The target is the bacterial AroM protein.

Target sequence: MSRTLGIVTIGQAPRDDIASLFAAYAPAGTKVILRGALDGLSDSEVDKLQPENGGDTLYTRLRGGRDVKISKKAVITRSPAALDRLRADGCDVLVYACTGEFPPMPGDENVLFPSRVLNGLATGLLPRGRLGLLIPLAEQGEKLTSKWARPGLEIVVEALAPSAGQDEAAAVAERLAAKKPDLVAMDCMSYTPTTKDWIKGPLGVPALLAITATGRVLREMLD

Starting minibinder sequence: NFLSKDNARETLSFFLEELQRLKESGLSGDDKENYKEDMKEVKKSIQKSFAKYGYSFSDFLGDN

Predicted starting complex, target first:
Amino acid sequence: MSRTLGIVTIGQAPRDDIASLFAAYAPAGTKVILRGALDGLSDSEVDKLQPENGGDTLYTRLRGGRDVKISKKAVITRSPAALDRLRADGCDVLVYACTGEFPPMPGDENVLFPSRVLNGLATGLLPRGRLGLLIPLAEQGEKLTSKWARPGLEIVVEALAPSAGQDEAAAVAERLAAKKPDLVAMDCMSYTPTTKDWIKGPLGVPALLAITATGRVLREMLD
Amino acid sequence: NFLSKDNARETLSFFLEELQRLKESGLSGDDKENYKEDMKEVKKSIQKSFAKYGYSFSDFLGDN
């Protein structure tokens, strides 16, 4: 019984790196299809989708490998079409390959959003207490604390660049552990299982990794 | 349900903003025609999703 996994990138296909990342969690023989919200647009057309401000800014990659800033509103507008195309391809499970927080959008029924998956798991595991966050950039601390904040849940934060090596990761984990979280969420799609391996000893408490949490949920849905 | 009237209104607002940006864009020739055709597909997908909830674009036009 062959299944199909559909992946939305907020930029443009191909993104074989993203496709391989999620395919690793799918059952053997699963077909993988990836489509971008900006598929079919030329560079000059994409250049007209400039963000209005920082809150409207997403970073992504185009077909030719160019990294760009684009309007979040434009991505929201275009996501229903990307999702429709994947559904027309016969995809059984859909994943949105972006950890950004998105409001409910037309067509996003039963779509896996890593941000929603991570939040749901953390909420289910730690309804109250102290949640530690690892985030990629220190300046994102206030925004990401707001994303996670809710009554009864205290947030403590440390920044760890995804490019950081083992010694830096361990040092950051020790600083976060000193803040005594009950559970840690590693809130970046660029953190890896290797990153988690480096920090789990120094942390001394469970950690959720966005990629693997999403991967295990999509595996559950495909089985 | 996943799509509230407020969320639907917001998405329609974003679509209309992008359509206006296209009209003002300075794009010409094949790029402009490609963008126009792409926006038709985008519109159809939003409308299809709205219909699942019993919404139409006219439900939200004039509310702003």

All structures and binding outcomes described here are computational predictions, and none comes from an assay.

## Mutant 1: Asn34His

Asn34, in the binder's second helix, hydrogen-bonds to the target's Gly40 backbone and Glu45 side chain. Should Asn34His be adopted, the target is predicted to be held more tightly, and this mutant becomes the baseline. Histidine keeps the bond to Glu45, though not to Gly40 in this model, and its ring may offer Glu45 a broader surface. Elsewhere, the binder's Phe15 gains contact with the target's Ile76, Pro80 and Pro106, while binder residues Leu3 and Asn7 lose their partners.

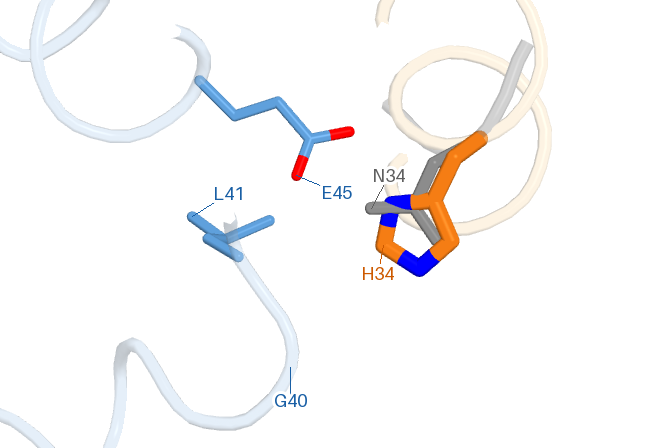
Asn34His beside the target's Gly40, Leu41 and Glu45, with the old side chain gray, the new one orange and target residues blue. In every panel, a dashed line is a polar contact in that particular model; the text follows the consensus of the predictions, so the two can differ.

## Mutant 2: Val42Pro

Val42, midway along the second helix, rests against the target's Thr77 and Arg78. Carrying Val42Pro, the binder is predicted to bind worse than the baseline. Proline only grazes these residues and nearby Ala81. It also lacks the backbone NH needed for helical hydrogen bonding, so it may distort the helix.

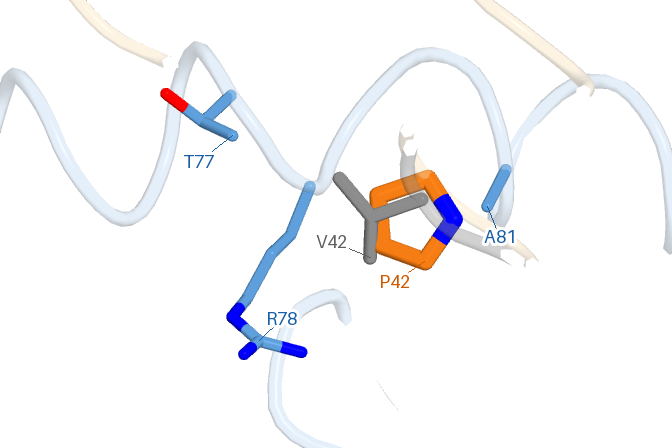
Val42Pro with the target's Thr77, Arg78 and Ala81.

## Mutant 3: Phe14Tyr

The mutation is Phe14Tyr, in the first helix, where phenylalanine lies against the target's Lys73 and Ile76. The predicted hold is neither tighter nor looser, and the baseline stays. Tyrosine meets the same residues, suggesting that the shared ring does the work and the hydroxyl is merely tolerated.

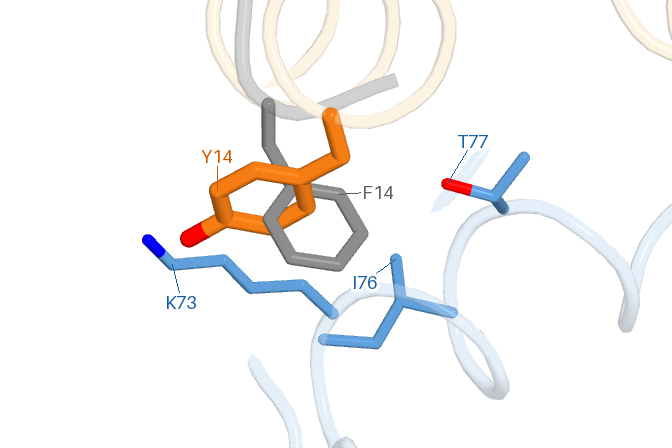
Phe14Tyr with the target's Lys73, Ile76 and Thr77, the old binder laid onto the new pose.

## Mutant 4: Phe14Asp, Leu27Asp, His34Asp, Ile46Leu

In the baseline, Phe14 touches the target's Lys73 and Ile76; Leu27, in the loop between the helices, its Ser44, Glu45 and Lys48; His34 its Glu45; and Ile46 its Pro80. Should Phe14Asp, Leu27Asp, His34Asp and Ile46Leu be adopted together, the target is expected to be held far more weakly. No reliable complex emerges. Losing the aromatic ring and placing aspartates near the acidic Glu45 are plausible causes, but their effects cannot be separated.

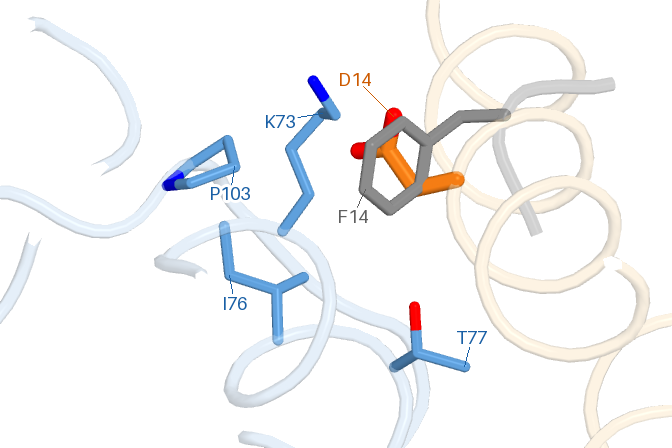
Phe14Asp with the target's Lys73, Ile76, Thr77 and Pro103, the mutant laid onto the earlier design's pose.

## Mutant 5: Ser25Gln, Leu27Ser, Asp38Phe, Ser49Met

Ser25 makes a backbone hydrogen bond with the target's Lys48, which Leu27 also touches. Asp38 meets the target's Leu41 and forms a salt bridge with its Arg78, while Ser49 sits against its Pro106. Carrying Ser25Gln, Leu27Ser, Asp38Phe and Ser49Met, the binder is predicted to bind far worse than the baseline, and its placement is uncertain. The lost charge pair, the lost leucine surface and crowding where the serines were could each contribute.

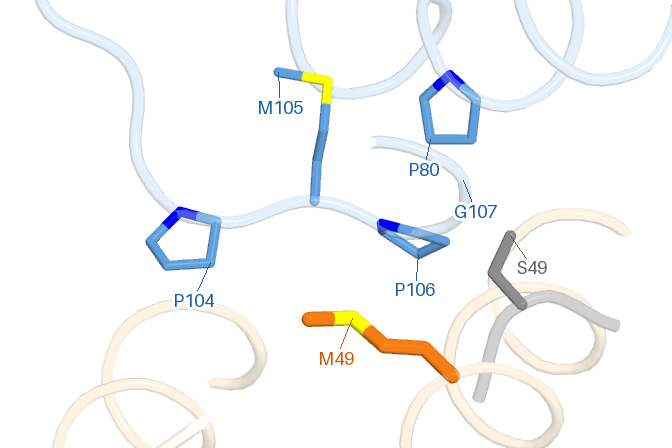
Ser49Met with the target's Pro80, Pro104, Met105, Pro106 and Gly107.

## Mutant 6: Phe15Val

The mutation is Phe15Val, at a first-helix residue that reaches the target's Ile76, Thr77, Pro80 and Pro106. The predicted hold is far looser. Valine only brushes Thr77 and is probably too short to fill this largely nonpolar patch. New salt bridges from the binder's Glu17 and Glu18 to the target's Lys73 and Arg78 do not compensate.

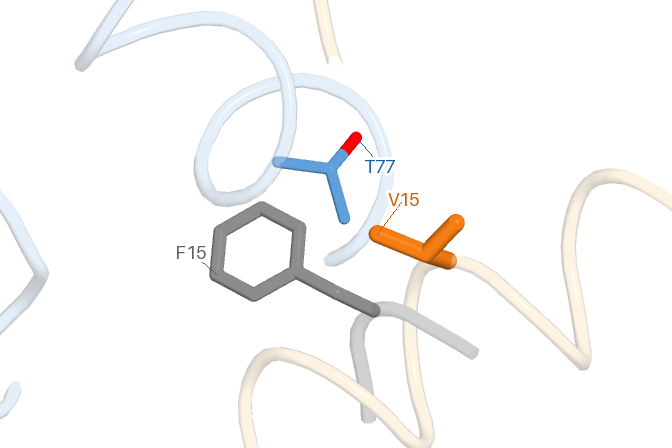
Phe15Val with the target's Thr77, the old binder laid onto the new pose.

## Mutant 7: Glu18Gln, Lys23Trp, Ser45Ile, Ile46Ser

Glu18 contacts the target's Lys73 and Thr77, and Lys23 makes a backbone hydrogen bond with its Lys48. Ser45 and Ile46 both meet the target's Pro80, with Ser45 also touching Ala81 and hydrogen-bonding to Asp84. Should Glu18Gln, Lys23Trp, Ser45Ile and Ile46Ser be adopted, a far weaker hold is predicted. The complex cannot be modelled with confidence. Exchanging the polar and nonpolar side chains at 45 and 46 may mismatch both with the target, although no single mutation can be blamed from this mutant.

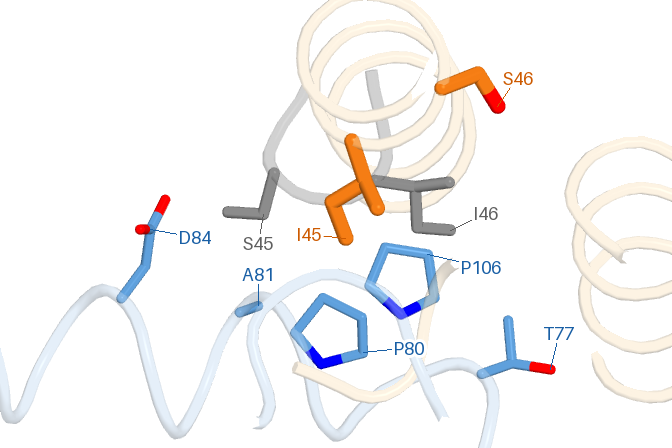
Ser45Ile and Ile46Ser with the target's Thr77, Pro80, Ala81, Asp84 and Pro106, the mutant laid onto the earlier design's pose.

## Mutant 8: Ile46Ser

Ile46, in the second helix, leans on the target's Pro80. Carrying Ile46Ser alone, the binder is predicted to bind far worse than the baseline. Serine makes only glancing contact with the target's Thr77, Pro80 and Pro106, and probably leaves a poorly filled, polar gap. This mutation could by itself account for the previous outcome, though that does not show its companions to be harmless.

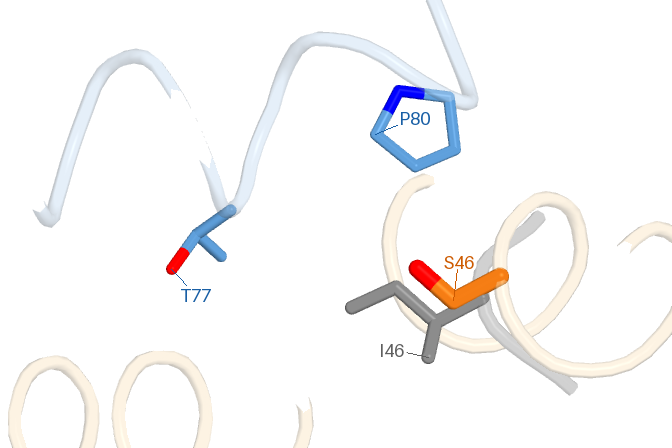
Ile46Ser with the target's Thr77 and Pro80.

## Mutant 9: Phe2Tyr, Asn7Asp, Phe14Tyr, Glu18Val

The mutations are Phe2Tyr, Asn7Asp, Phe14Tyr and Glu18Val. In the baseline, Phe2 and Asn7 have no consistent target partner, while Phe14 touches the target's Lys73 and Ile76, and Glu18 its Lys73 and Thr77. The predicted hold is tighter, and this mutant becomes the baseline.

Tyr2, in the N-terminal loop, now lies against the target's Pro104, Asp108 and Glu109 and hydrogen-bonds to Asp108 and Arg116. Asp7 meets the target's Pro104, Val18 its Ala74, and Tyr14 keeps its predecessor's partners. The binder's Leu3 settles along target residues Pro104 to Pro106, while its Phe15 loses Ile76, Pro80 and Pro106. Anchoring of the N-terminus is a plausible explanation, but only Phe14Tyr has been tried alone, with no clear effect, so the gain belongs to the set.

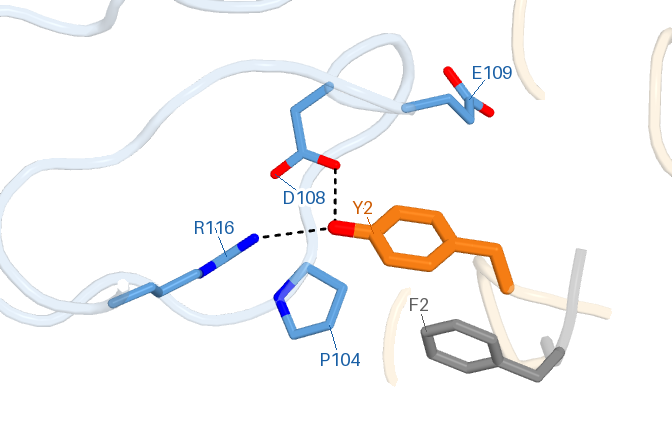
Phe2Tyr with the target's Pro104, Asp108, Glu109 and Arg116.

## Mutant 10: Thr11Ala

Thr11, in the first helix, touches the target's Pro106. Should Thr11Ala be adopted, the target is predicted to be held about equally tightly, so the baseline stays. Alanine still reaches Pro106, which suggests that a small side chain suffices and the hydroxyl is dispensable.

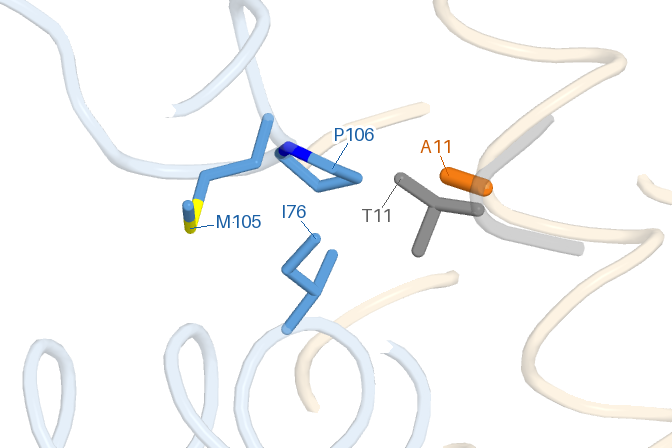
Thr11Ala with the target's Ile76, Met105 and Pro106.

## Mutant 11: Val42Pro

In the current baseline, Val42 still rests against the target's Thr77 and Arg78. Carrying Val42Pro, this binder is predicted to bind far worse, and no dependable arrangement with the target is found. A penalty in both backgrounds supports the inference that proline disrupts the second helix or its fit.

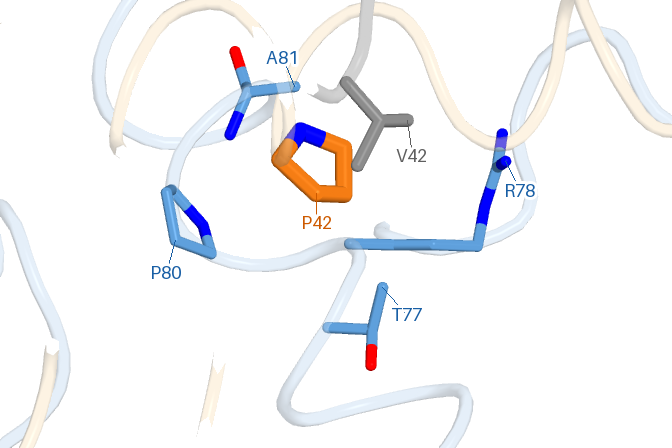
Val42Pro with the target's Thr77, Arg78, Pro80 and Ala81, the mutant laid onto the earlier design's pose.

## Mutant 12: Tyr35Met

The mutation is Tyr35Met, at a second-helix residue linked to the target's Glu45 by a backbone hydrogen bond. The predicted hold is essentially unchanged, and the mutation is not kept. Methionine lies against the target's Leu41 and Glu45, so a flexible nonpolar chain appears to serve as well as the ring.

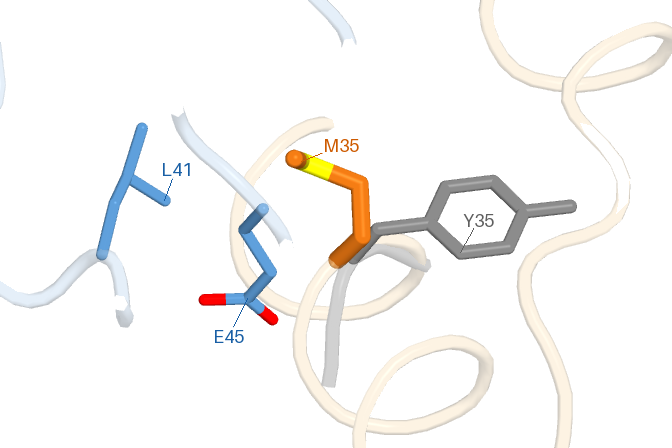
Tyr35Met with the target's Leu41 and Glu45.

## Mutant 13: Ser25Asn

Ser25, at the end of the first helix, touches the target's Lys48 and makes a backbone hydrogen bond with it. Should Ser25Asn be adopted, the target is expected to be held far more weakly. Asparagine keeps both interactions, so the local contacts do not explain the result. The binder's distant Tyr2 loses the target's Pro104 and Asp108, which may reflect a shift of the whole binder.

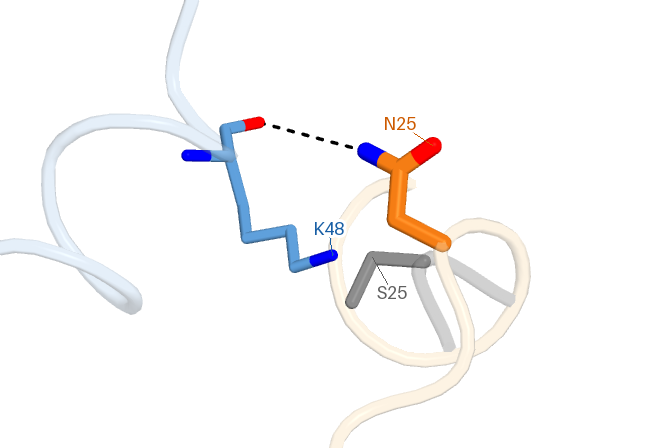
Ser25Asn with the target's Lys48.

## Mutant 14: Ser49Phe

Ser49, late in the second helix, sits against the target's Pro106 and hydrogen-bonds to its Gly107 backbone. Carrying Ser49Phe, the binder is predicted to bind far worse than the baseline, with no trustworthy docked structure. Phenylalanine has no hydroxyl for that bond and is probably too large to fit against this target loop. Crowding would also be consistent with the earlier mutant containing Ser49Met.

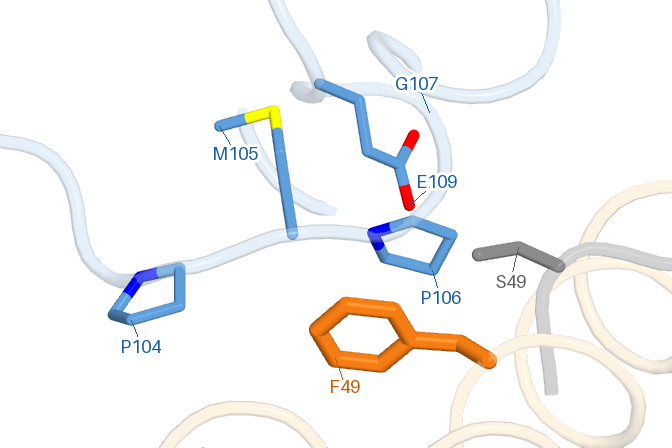
Ser49Phe with the target's Pro104, Met105, Pro106, Gly107 and Glu109.

## Mutant 15: His34Ser

The mutation is His34Ser. In the current baseline, the histidine touches the target's Leu41 and Glu45 and hydrogen-bonds to Glu45 and the Gly40 backbone. The predicted hold is looser. Serine scarcely reaches Glu45. Taken with the earlier advantage of histidine over asparagine, this suggests that the site rewards both reach and hydrogen bonding.

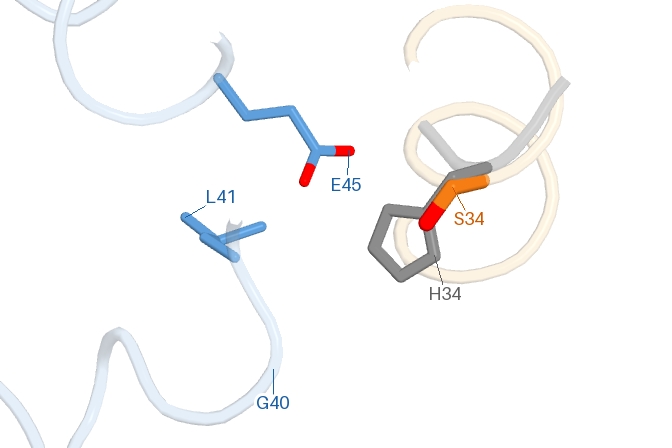
His34Ser with the target's Gly40, Leu41 and Glu45.

## Mutant 16: Leu3Tyr, Glu10Asp, Val18Leu, Arg21Phe

Leu3 lines the target's Pro104, Met105 and Pro106, Glu10 skims its Pro103, and Val18 meets its Ala74. Arg21 lies against the target's Leu49 and hydrogen-bonds to its Gln50 backbone. Should Leu3Tyr, Glu10Asp, Val18Leu and Arg21Phe be adopted, a far weaker hold is predicted. Tyr3 keeps the same partners, Asp10 has no lasting one, and Leu18 adds the target's Thr77. Phe21 touches the target's Lys48 and Leu49 but loses the bond to Gln50. That loss or the added bulk may matter, but neither is isolated.

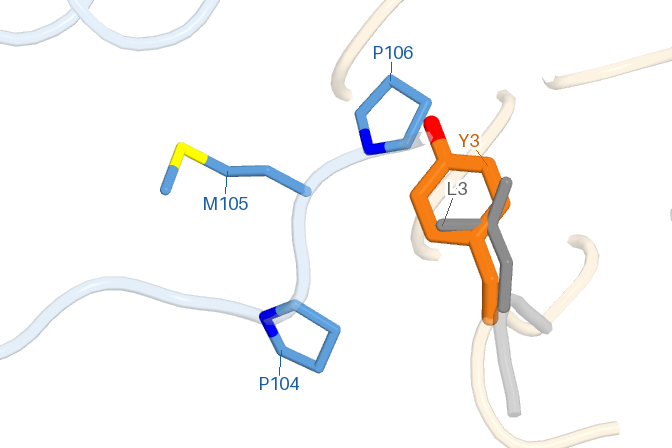
Leu3Tyr with the target's Pro104, Met105 and Pro106.

## Mutant 17: Tyr14Gln

Tyr14 lies against the target's Lys73 and Ile76. Carrying Tyr14Gln, the binder is predicted to bind far worse than the baseline. Glutamine retains Lys73 but loses Ile76, and the binder's Phe15 loses a backbone hydrogen bond with the target's Thr77. Since phenylalanine and tyrosine perform alike here, the likely need is a broad ring covering Ile76 and the nonpolar part of Lys73.

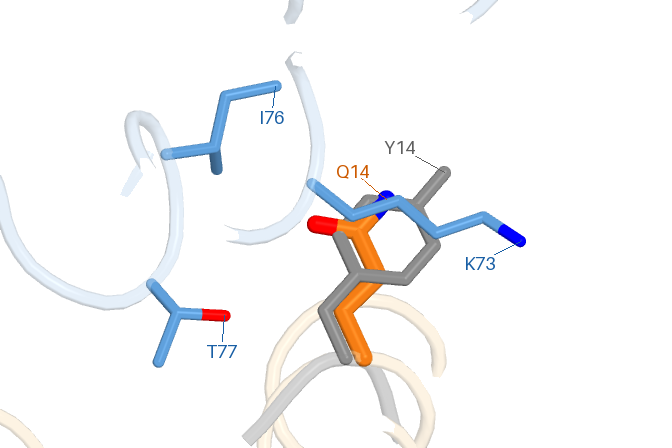
Tyr14Gln with the target's Lys73, Ile76 and Thr77.

## The design and its interface

The best design overall is mutant 9, which carries Phe2Tyr, Asn7Asp, Phe14Tyr, Glu18Val and Asn34His. It is predicted to bind far better than the starting design, with a confidently modelled interface.

Final sequence: NYLSKDDARETLSYFLEVLQRLKESGLSGDDKEHYKEDMKEVKKSIQKSFAKYGYSFSDFLGDN

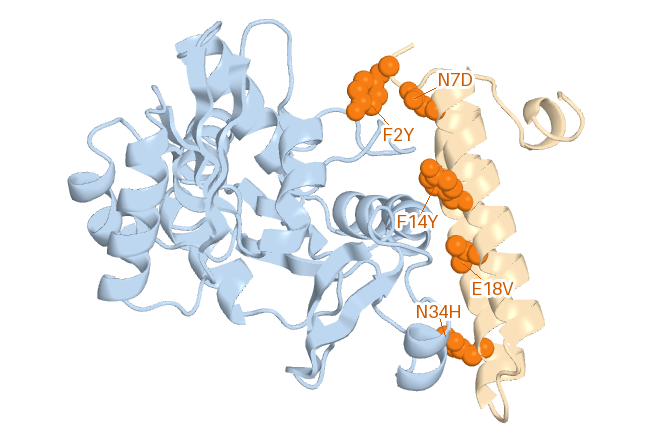
The final complex, with the target pale blue, the binder pale orange and the side chains that differ from the start as orange spheres.

The predictions favor a nonpolar center against the target helix spanning Lys73 to Pro80: an aromatic ring at binder position 14, a large hydrophobic side chain such as phenylalanine at 15, valine at 42 and isoleucine at 46. Around it, they favor histidine at 34, facing the target's Gly40 and Glu45, and serine at both 25 and 49, facing its Lys48 and its Pro106–Gly107 loop. Tyr2, Asp7 and Val18 are favored only as a group. The binder's Arg21, Leu27, Asp38 and Ser45 make plausible supporting contacts but are never changed alone, while positions 11 and 35 tolerate alanine and methionine, respectively.

The predictions argue against shrinking the side chains at 14, 15, 34 and 46, enlarging the serines at 25 and 49, or placing proline at 42. More tentatively, they also discourage adding acidic residues near the target's Glu45.